Q: The target is acyl carrier protein from Enterobacteriaceae: MVNREIVMDYILSCLQDLVENGVEIKPDSDLVNDLGLESIKVIDLLMMLEDRFDISIPINILLDVKTPAQLMETLLPWLENK

The starting binder is a 121-residue nanobody: EVQLVESGGGLVQAGGFLRLSCELRGSDFLPGRMAWFRQAPGKEREFVAGMGRYTSYAEFVKGRFTISRDNAKSTVYLQMSSLKPEDTAIYFCARQDTPSRKWSESVFDYWGRGTQVTVSS

Predicted structure:
Amino acid sequence: MVNREIVMDYILSCLQDLVENGVEIKPDSDLVNDLGLESIKVIDLLMMLEDRFDISIPINILLDVKTPAQLMETLLPWLENK
Amino acid sequence: EVQLVESGGGLVQAGGFLRLSCELRGSDFLPGRMAWFRQAPGKEREFVAGMGRYTSYAEFVKGRFTISRDNAKSTVYLQMSSLKPEDTAIYFCARQDTPSRKWSESVFDYWGRGTQVTVSS
Repeated sequence: MVNREIVMDYILSCLQDLVENGVEIKPDSDLVNDLGLESIKVIDLLMMLEDRFDISIPINILLDVKTPAQLMETLLPWLENK
Repeated sequence: EVQLVESGGGLVQAGGFLRLSCELRGSDFLPGRMAWFRQAPGKEREFVAGMGRYTSYAEFVKGRFTISRDNAKSTVYLQMSSLKPEDTAIYFCARQDTPSRKWSESVFDYWGRGTQVTVSS
């Protein structure tokens, strides 16, 4: 069973690996404007999530995702239907 | 209390094959990044093959080894074929829970005790 806290904690951990040292990462941080993630790093984030949860995530559902919280909400249905 | 238990090592002639198994114990959540590393006497531990959503192989083993897993048995396998004396090493199973796209030894959190593979010429 995958719950929201597990998913959120993992997303934040992935971002710690991808974001410059010293940048504060919160669930409402803007992935691009606050965290400076470029397209290639967003792809890396996606692949880390696919690895952790063994799912295939269409890249297009991430086009409207701007924050870690939105990412979690977008992913939960995919994880719950597994 | 995650534990990794390797088996399947042994002595084999060059050109032969072996299948290594790694059972994951103490975790209800098998998906994630699993890998095989090896260490020959006097050498550093080196990446052999890894598996998350997708597989990855060290350059030296492409085409000869295949990593796979059976989630129902909580087991990861390394099918080794066309074995060479240079493949002689202790083979370690490892699991990564700390996020990273790398396959370096430093990003893996849990390690098995290893299983000896010896390839005679």

How does it sit on the target?

A: It has no dependable placement, so none of its residues can be assigned a partner. All structures and effects here come from computer prediction, not measurement. Numbering is sequential along each chain, not by an antibody scheme. Each variant is built on and compared with the reference, the best design so far.

Q: Take binder swaps R53->I + P99->Y + R101->M, one in CDR2 and two in CDR3. None of the old residues has a known contact. Is this a predicted improvement or regression in binding?

A: A regression. Two positive charges and a rigid proline give way to greasier side chains, and the binder still finds no clear site.

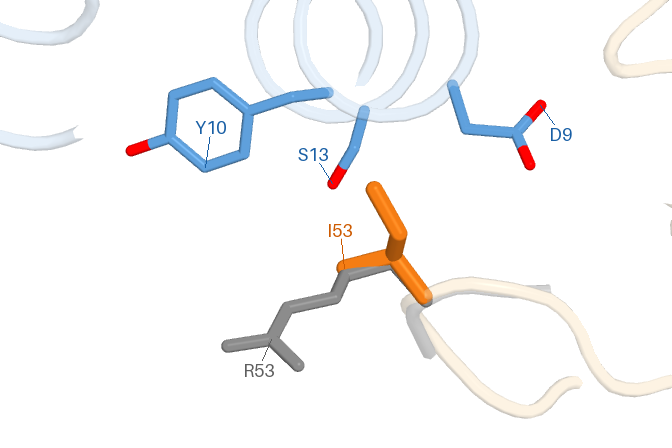
R53->I near target D9, Y10 and S13, with the old binder overlaid on the new pose; in close-ups the old side chain is gray, the new one orange and target residues blue. Each close-up shows one of several predicted models, with close polar atoms joined by dashes; the text counts only contacts that most of the models share.

Q: F29->Y + Y54->L + R101->H changes an unplaced residue in each CDR. Would I regret ordering it?

A: Probably; predicted binding gets worse. The placement stays uncertain, and the three effects cannot be separated.

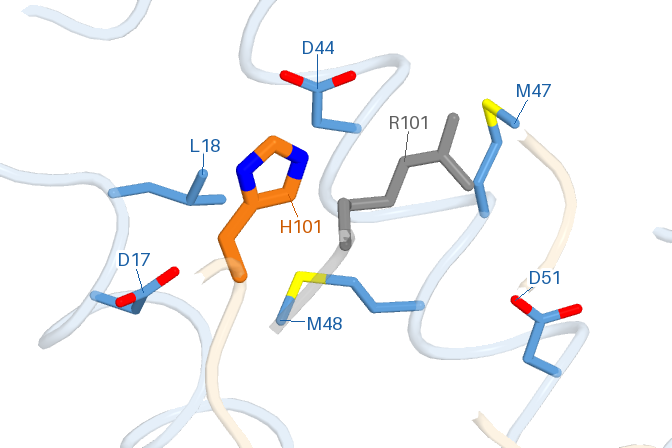
R101->H with target D17, L18, D44, M47, M48 and D51.

Q: L30->I alters a CDR1 leucine with no established partner. Can I order it without worrying about losing binding?

A: No, binding is expected to drop. Isoleucine is the same size but branches closer to the backbone. With no reliable pose, contacts cannot explain the drop.

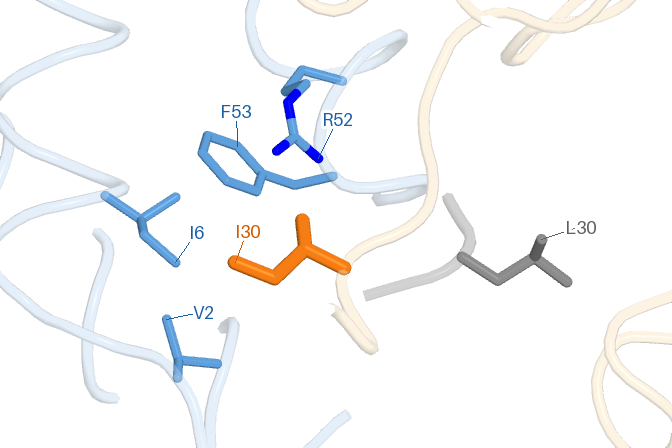
L30->I near target V2, I6, R52 and F53, with the old binder overlaid on the new pose.

Q: Label S56->T + T98->G + F108->M as a gain, loss or neutral. These CDR2 and CDR3 residues have no defined contacts either.

A: A predicted loss, and the binder remains unplaced. Glycine may loosen CDR3, but nothing singles out that swap.

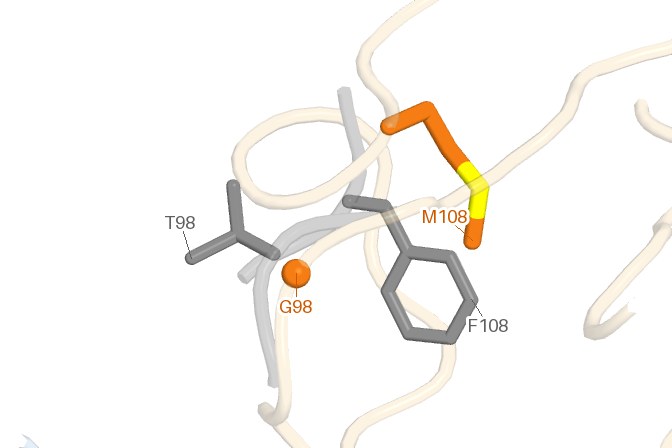
T98->G and F108->M, with no target residue close enough to draw.

Q: R33->S + Y54->S + R101->S puts a serine in each CDR, again where no partners are known. Improvement or regression?

A: A regression in modelled binding, with no settled pose. Removing three large side chains may leave less surface to bind with.

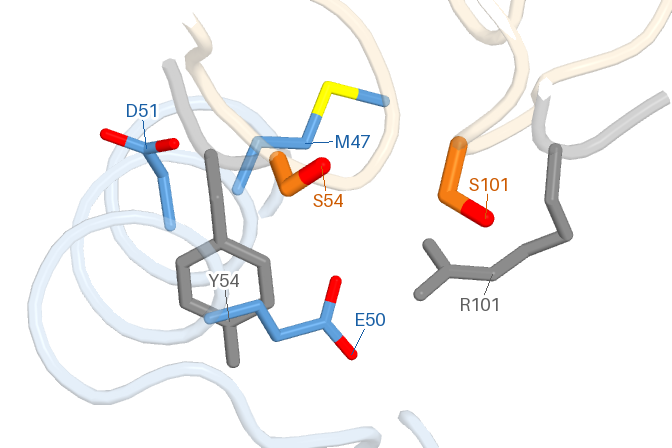
R101->S and Y54->S near target M47, E50 and D51, with the old binder overlaid on the new pose.

Q: Would I regret F29->Y + R95->K + P99->V, at unplaced positions in CDR1 and CDR3?

A: Probably; computed binding is weaker. The charge is kept and a proline's constraint is released, but no trustworthy interface emerges to show which swap matters.

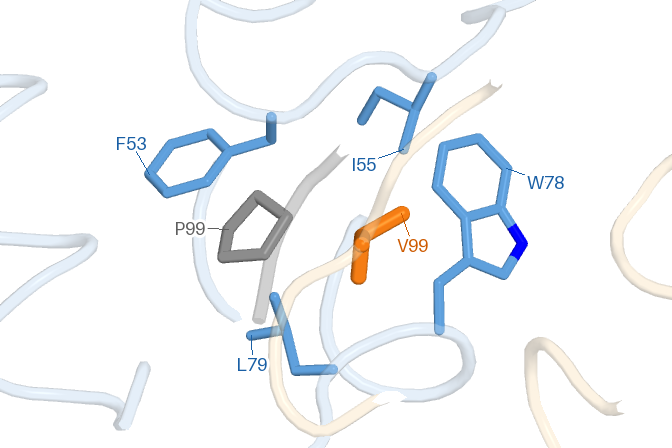
P99->V near target F53, I55, W78 and L79, with the old binder overlaid on the new pose.

Q: P31 in CDR1 has no assigned contact. Can I order P31->G and expect to keep binding?

A: No, the prediction is a drop, and the site is still unclear. Proline restricts the backbone while glycine frees it, so the loop may lose a useful shape.

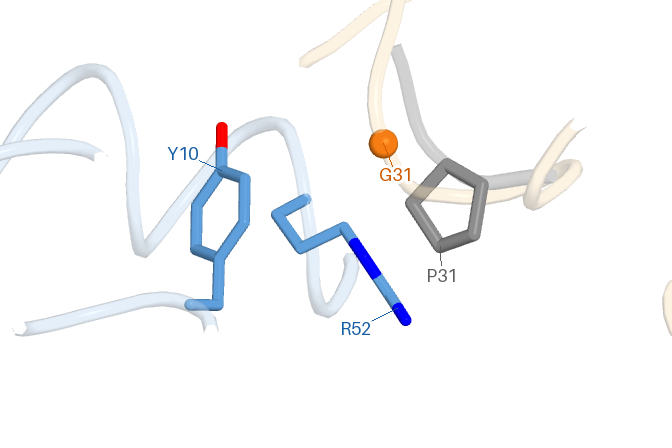
P31->G near target Y10 and R52, with the old binder overlaid on the new pose.

Q: Gain, loss or neutral for P31->V + G32->S + G52->L, in CDR1 and CDR2, where the old contacts are unknown?

A: A predicted loss, without a convincing pose. Proline and glycine allow distinctive backbone shapes, so replacing them could disturb both loops.

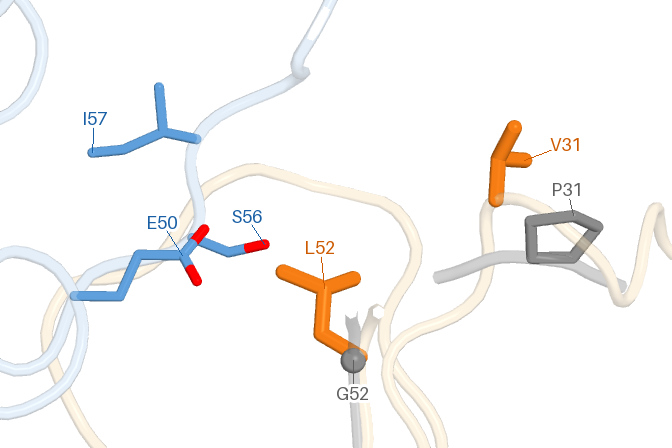
P31->V and G52->L near target E50, S56 and I57, with the old binder overlaid on the new pose.

Q: P31->I + G52->D + R53->E + R95->Y changes unplaced residues across all three CDRs. Does it improve or regress?

A: It regresses in the prediction and stays unplaced. Adding two acids and removing two arginines may suit this acidic target poorly, though P31 is lost here too.

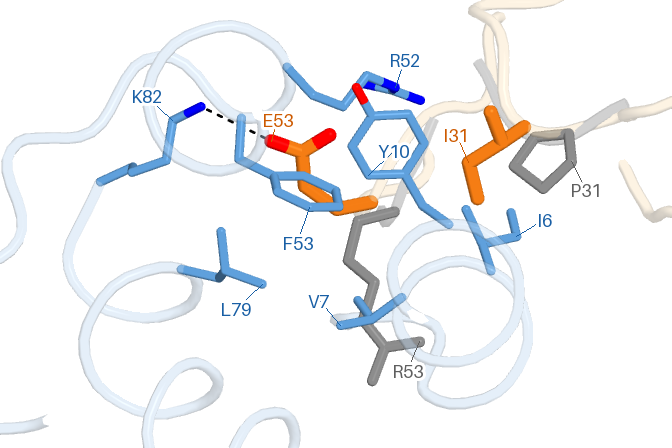
R53->E and P31->I near target I6, V7, Y10, R52 and F53, with the old binder overlaid on the new pose.

Q: Is F29->Y + R53->A + Y54->D an order I'd regret? These CDR1 and CDR2 residues lack defined partners.

A: Probably; expected binding falls. The more negative CDR2 could be unfavorable, but there is no firm pose to check that against.

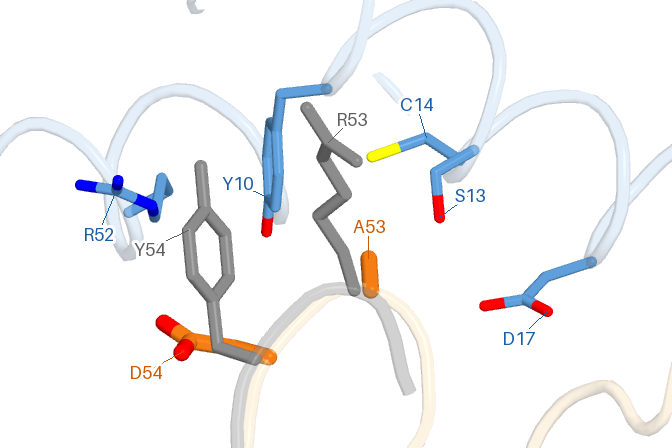
R53->A and Y54->D near target Y10, S13, C14, D17 and R52, with the old binder overlaid on the new pose.

Q: Q96 in CDR3 has no known partner. Can I order Q96->G without losing binding?

A: Yes, predicted binding holds about steady. G96 makes no consistent target contact, and the glutamine side chain seems dispensable. With no gain, the starting design remains the reference.

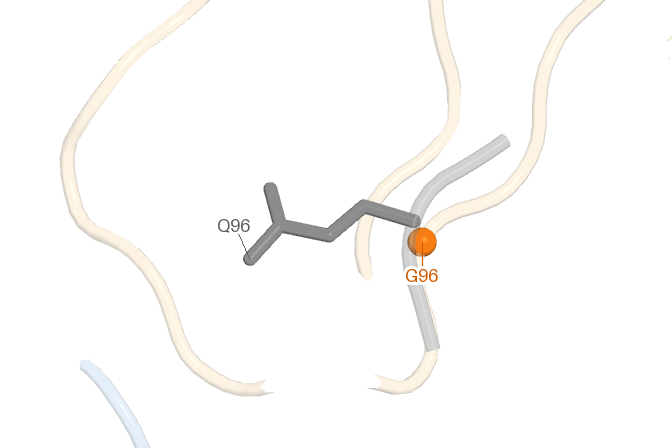
Q96->G, with no target residue close enough to draw.

Q: Label R53->H + Y54->R + F108->M, two swaps in CDR2 and one in CDR3, all at residues without established contacts.

A: A predicted gain, and it becomes the reference. The binder now has a definite site. Its H53 rests against target E50, I55 and S56, and hydrogen bonds to D54, S56 and the backbone of I55, while its own backbone bonds to target D51. Binder R54 only grazes D51, and M108 has no lasting contact.

Histidine's compact ring can both donate and accept hydrogen bonds, which plausibly suits this junction of target helix and loop. The contacts point to H53, but no variant tests it alone.

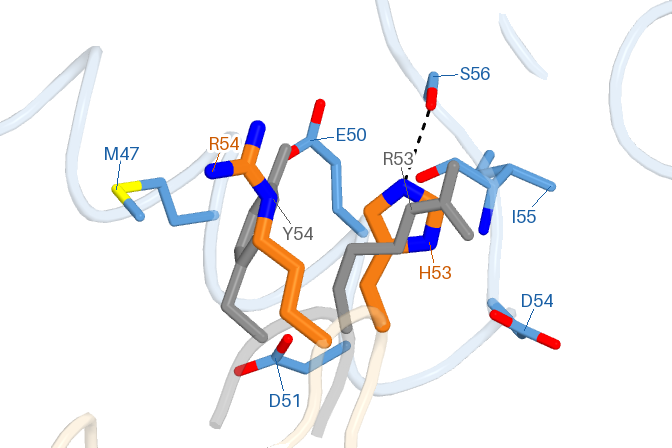
R53->H and Y54->R with target M47, E50, D51, D54, I55 and S56.

Q: In this reference, binder F29 in CDR1 leans on target R52. Is F29->Y an improvement or a regression?

A: A predicted improvement, and it is carried forward. Y29 keeps that contact, also touches target V2, and hydrogen bonds to the backbone of R52. Binder G32 gains a backbone-to-backbone bond with target D51. The added hydroxyl probably helps seat CDR1. The same swap appeared in three losing variants, but always alongside others and on an unplaced binder.

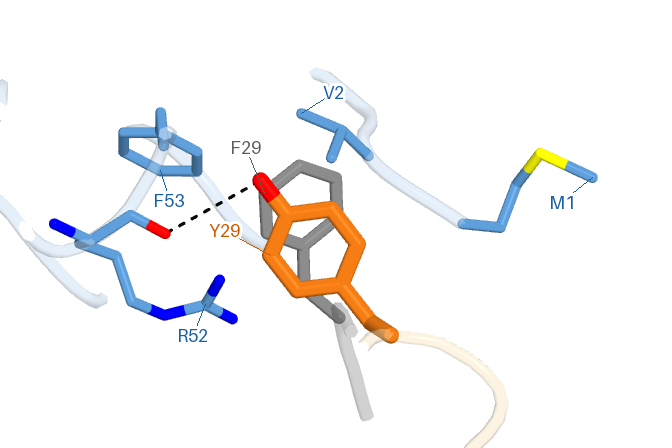
F29->Y with target M1, V2, R52 and F53.

Q: L30->I + T55->E + S56->T + Q96->G spans all three CDRs, and none of the old residues consistently touches the target. Would I regret it?

A: No, predicted binding improves greatly, making this the reference. Binder I30 nestles against target R52 and F53, while E55, T56 and G96 make no persistent contact. Binder P31 now meets target F53, and framework N71 hydrogen bonds to target D54. The backbone bond from G32 moves from target D51 to R52, and Y29 gives up both its contacts with R52.

CDR1 appears to reseat with I30 and P31 against the target's aromatic ring, though the four swaps share the credit. On the starting design, L30->I alone was worse and Q96->G was neutral, so a swap's value may depend on the surrounding design.

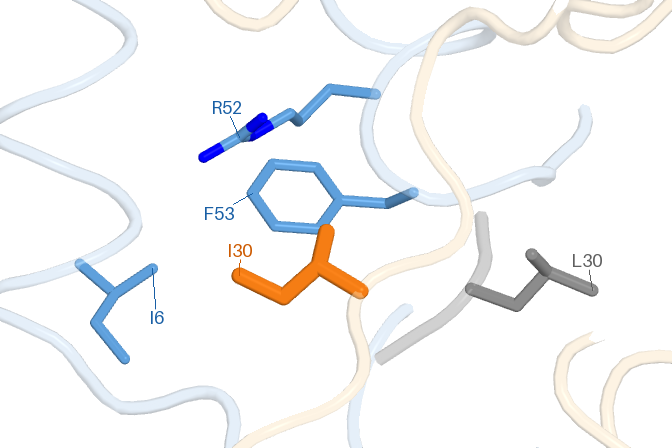
L30->I near target I6, R52 and F53, with the old binder overlaid on the new pose.

Q: Binder R95 in CDR3 sits close to target R52, positive beside positive. Can I order R95->K without worrying about binding?

A: No, binding is predicted to fall sharply, so the reference stands. K95 has no steady contact, and binder D97 loses its salt bridge to target R52. Arginine's broad guanidinium group may hold D97 or the loop in position in a way lysine cannot. Nearby like charges are not necessarily a flaw worth removing.

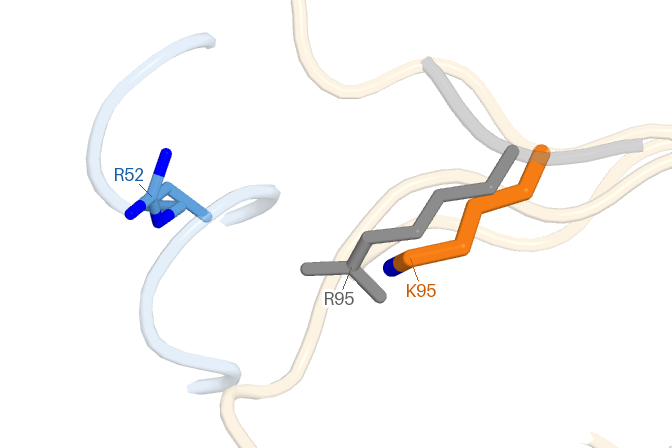
R95->K with target R52.

Q: In the reference, binder D97 in CDR3 forms that salt bridge with target R52. Is D97->N a gain, a loss or neutral?

A: A large predicted loss, and the binder no longer has a reliable placement. Asparagine has nearly the same shape but no charge, which suggests that the charge pair anchors CDR3. The swap is not kept.

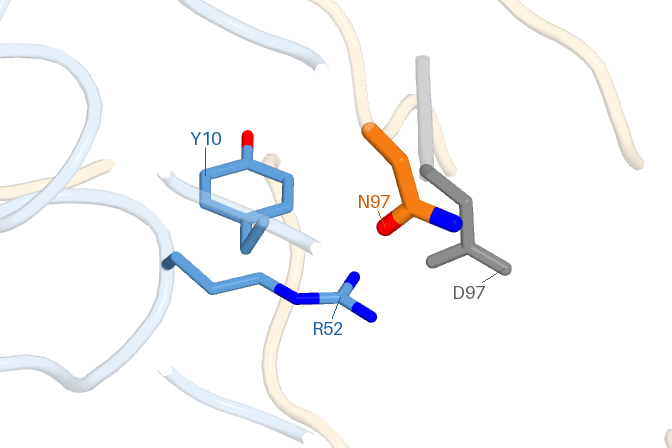
D97->N near target Y10 and R52, with the variant overlaid on the earlier design's pose.

Q: Which design is best overall?

A: The one carrying F29->Y + L30->I + R53->H + Y54->R + T55->E + S56->T + Q96->G + F108->M. It is predicted to bind far better than the start, with moderate confidence in its interface.

Its sequence is: EVQLVESGGGLVQAGGFLRLSCELRGSDYIPGRMAWFRQAPGKEREFVAGMGHRETYAEFVKGRFTISRDNAKSTVYLQMSSLKPEDTAIYFCARGDTPSRKWSESVMDYWGRGTQVTVSS

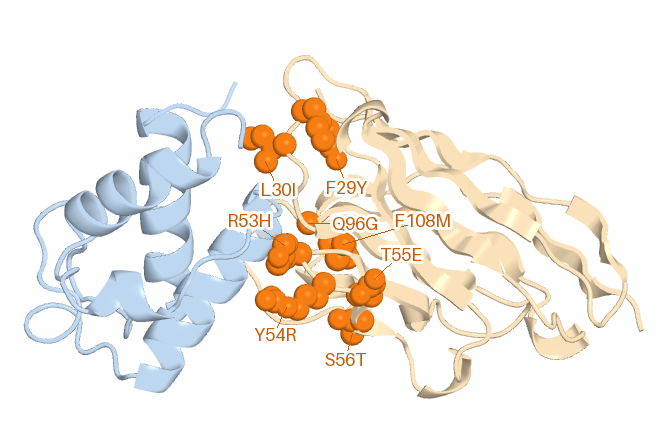
The whole final complex, with the target pale blue, the binder pale orange and side chains that differ from the start as orange spheres.

Q: What does this target want from a binder?

A: The predictions favor gripping the helix end and loop from target E50 to S56. Target R52 calls for an acid at binder position 97, apparently supported by arginine at 95. These have the clearest single-swap evidence. Target F53 takes compact nonpolar side chains, I30 and P31, while G32 bonds to the backbone of target R52. At binder position 53, histidine supplies a ring and hydrogen bonds for the target's D54 to S56 loop.

The target's acids pair with arginines: binder R54 with E50, R101 with D51 and framework R69 with D54, which also bonds to N71. Binder R33 rests on target D51, R101 lies along D44, M47 and M48, and P99 covers Y10, S13 and C14. These roles rest on modelled contacts rather than isolated tests.

The predictions argue most strongly against neutralizing D97 or putting lysine at 95. More tentatively, since the evidence comes from unplaced binders and mostly combined swaps, they discourage replacing P31, P99 or R101, or putting acids at binder positions 52 to 54.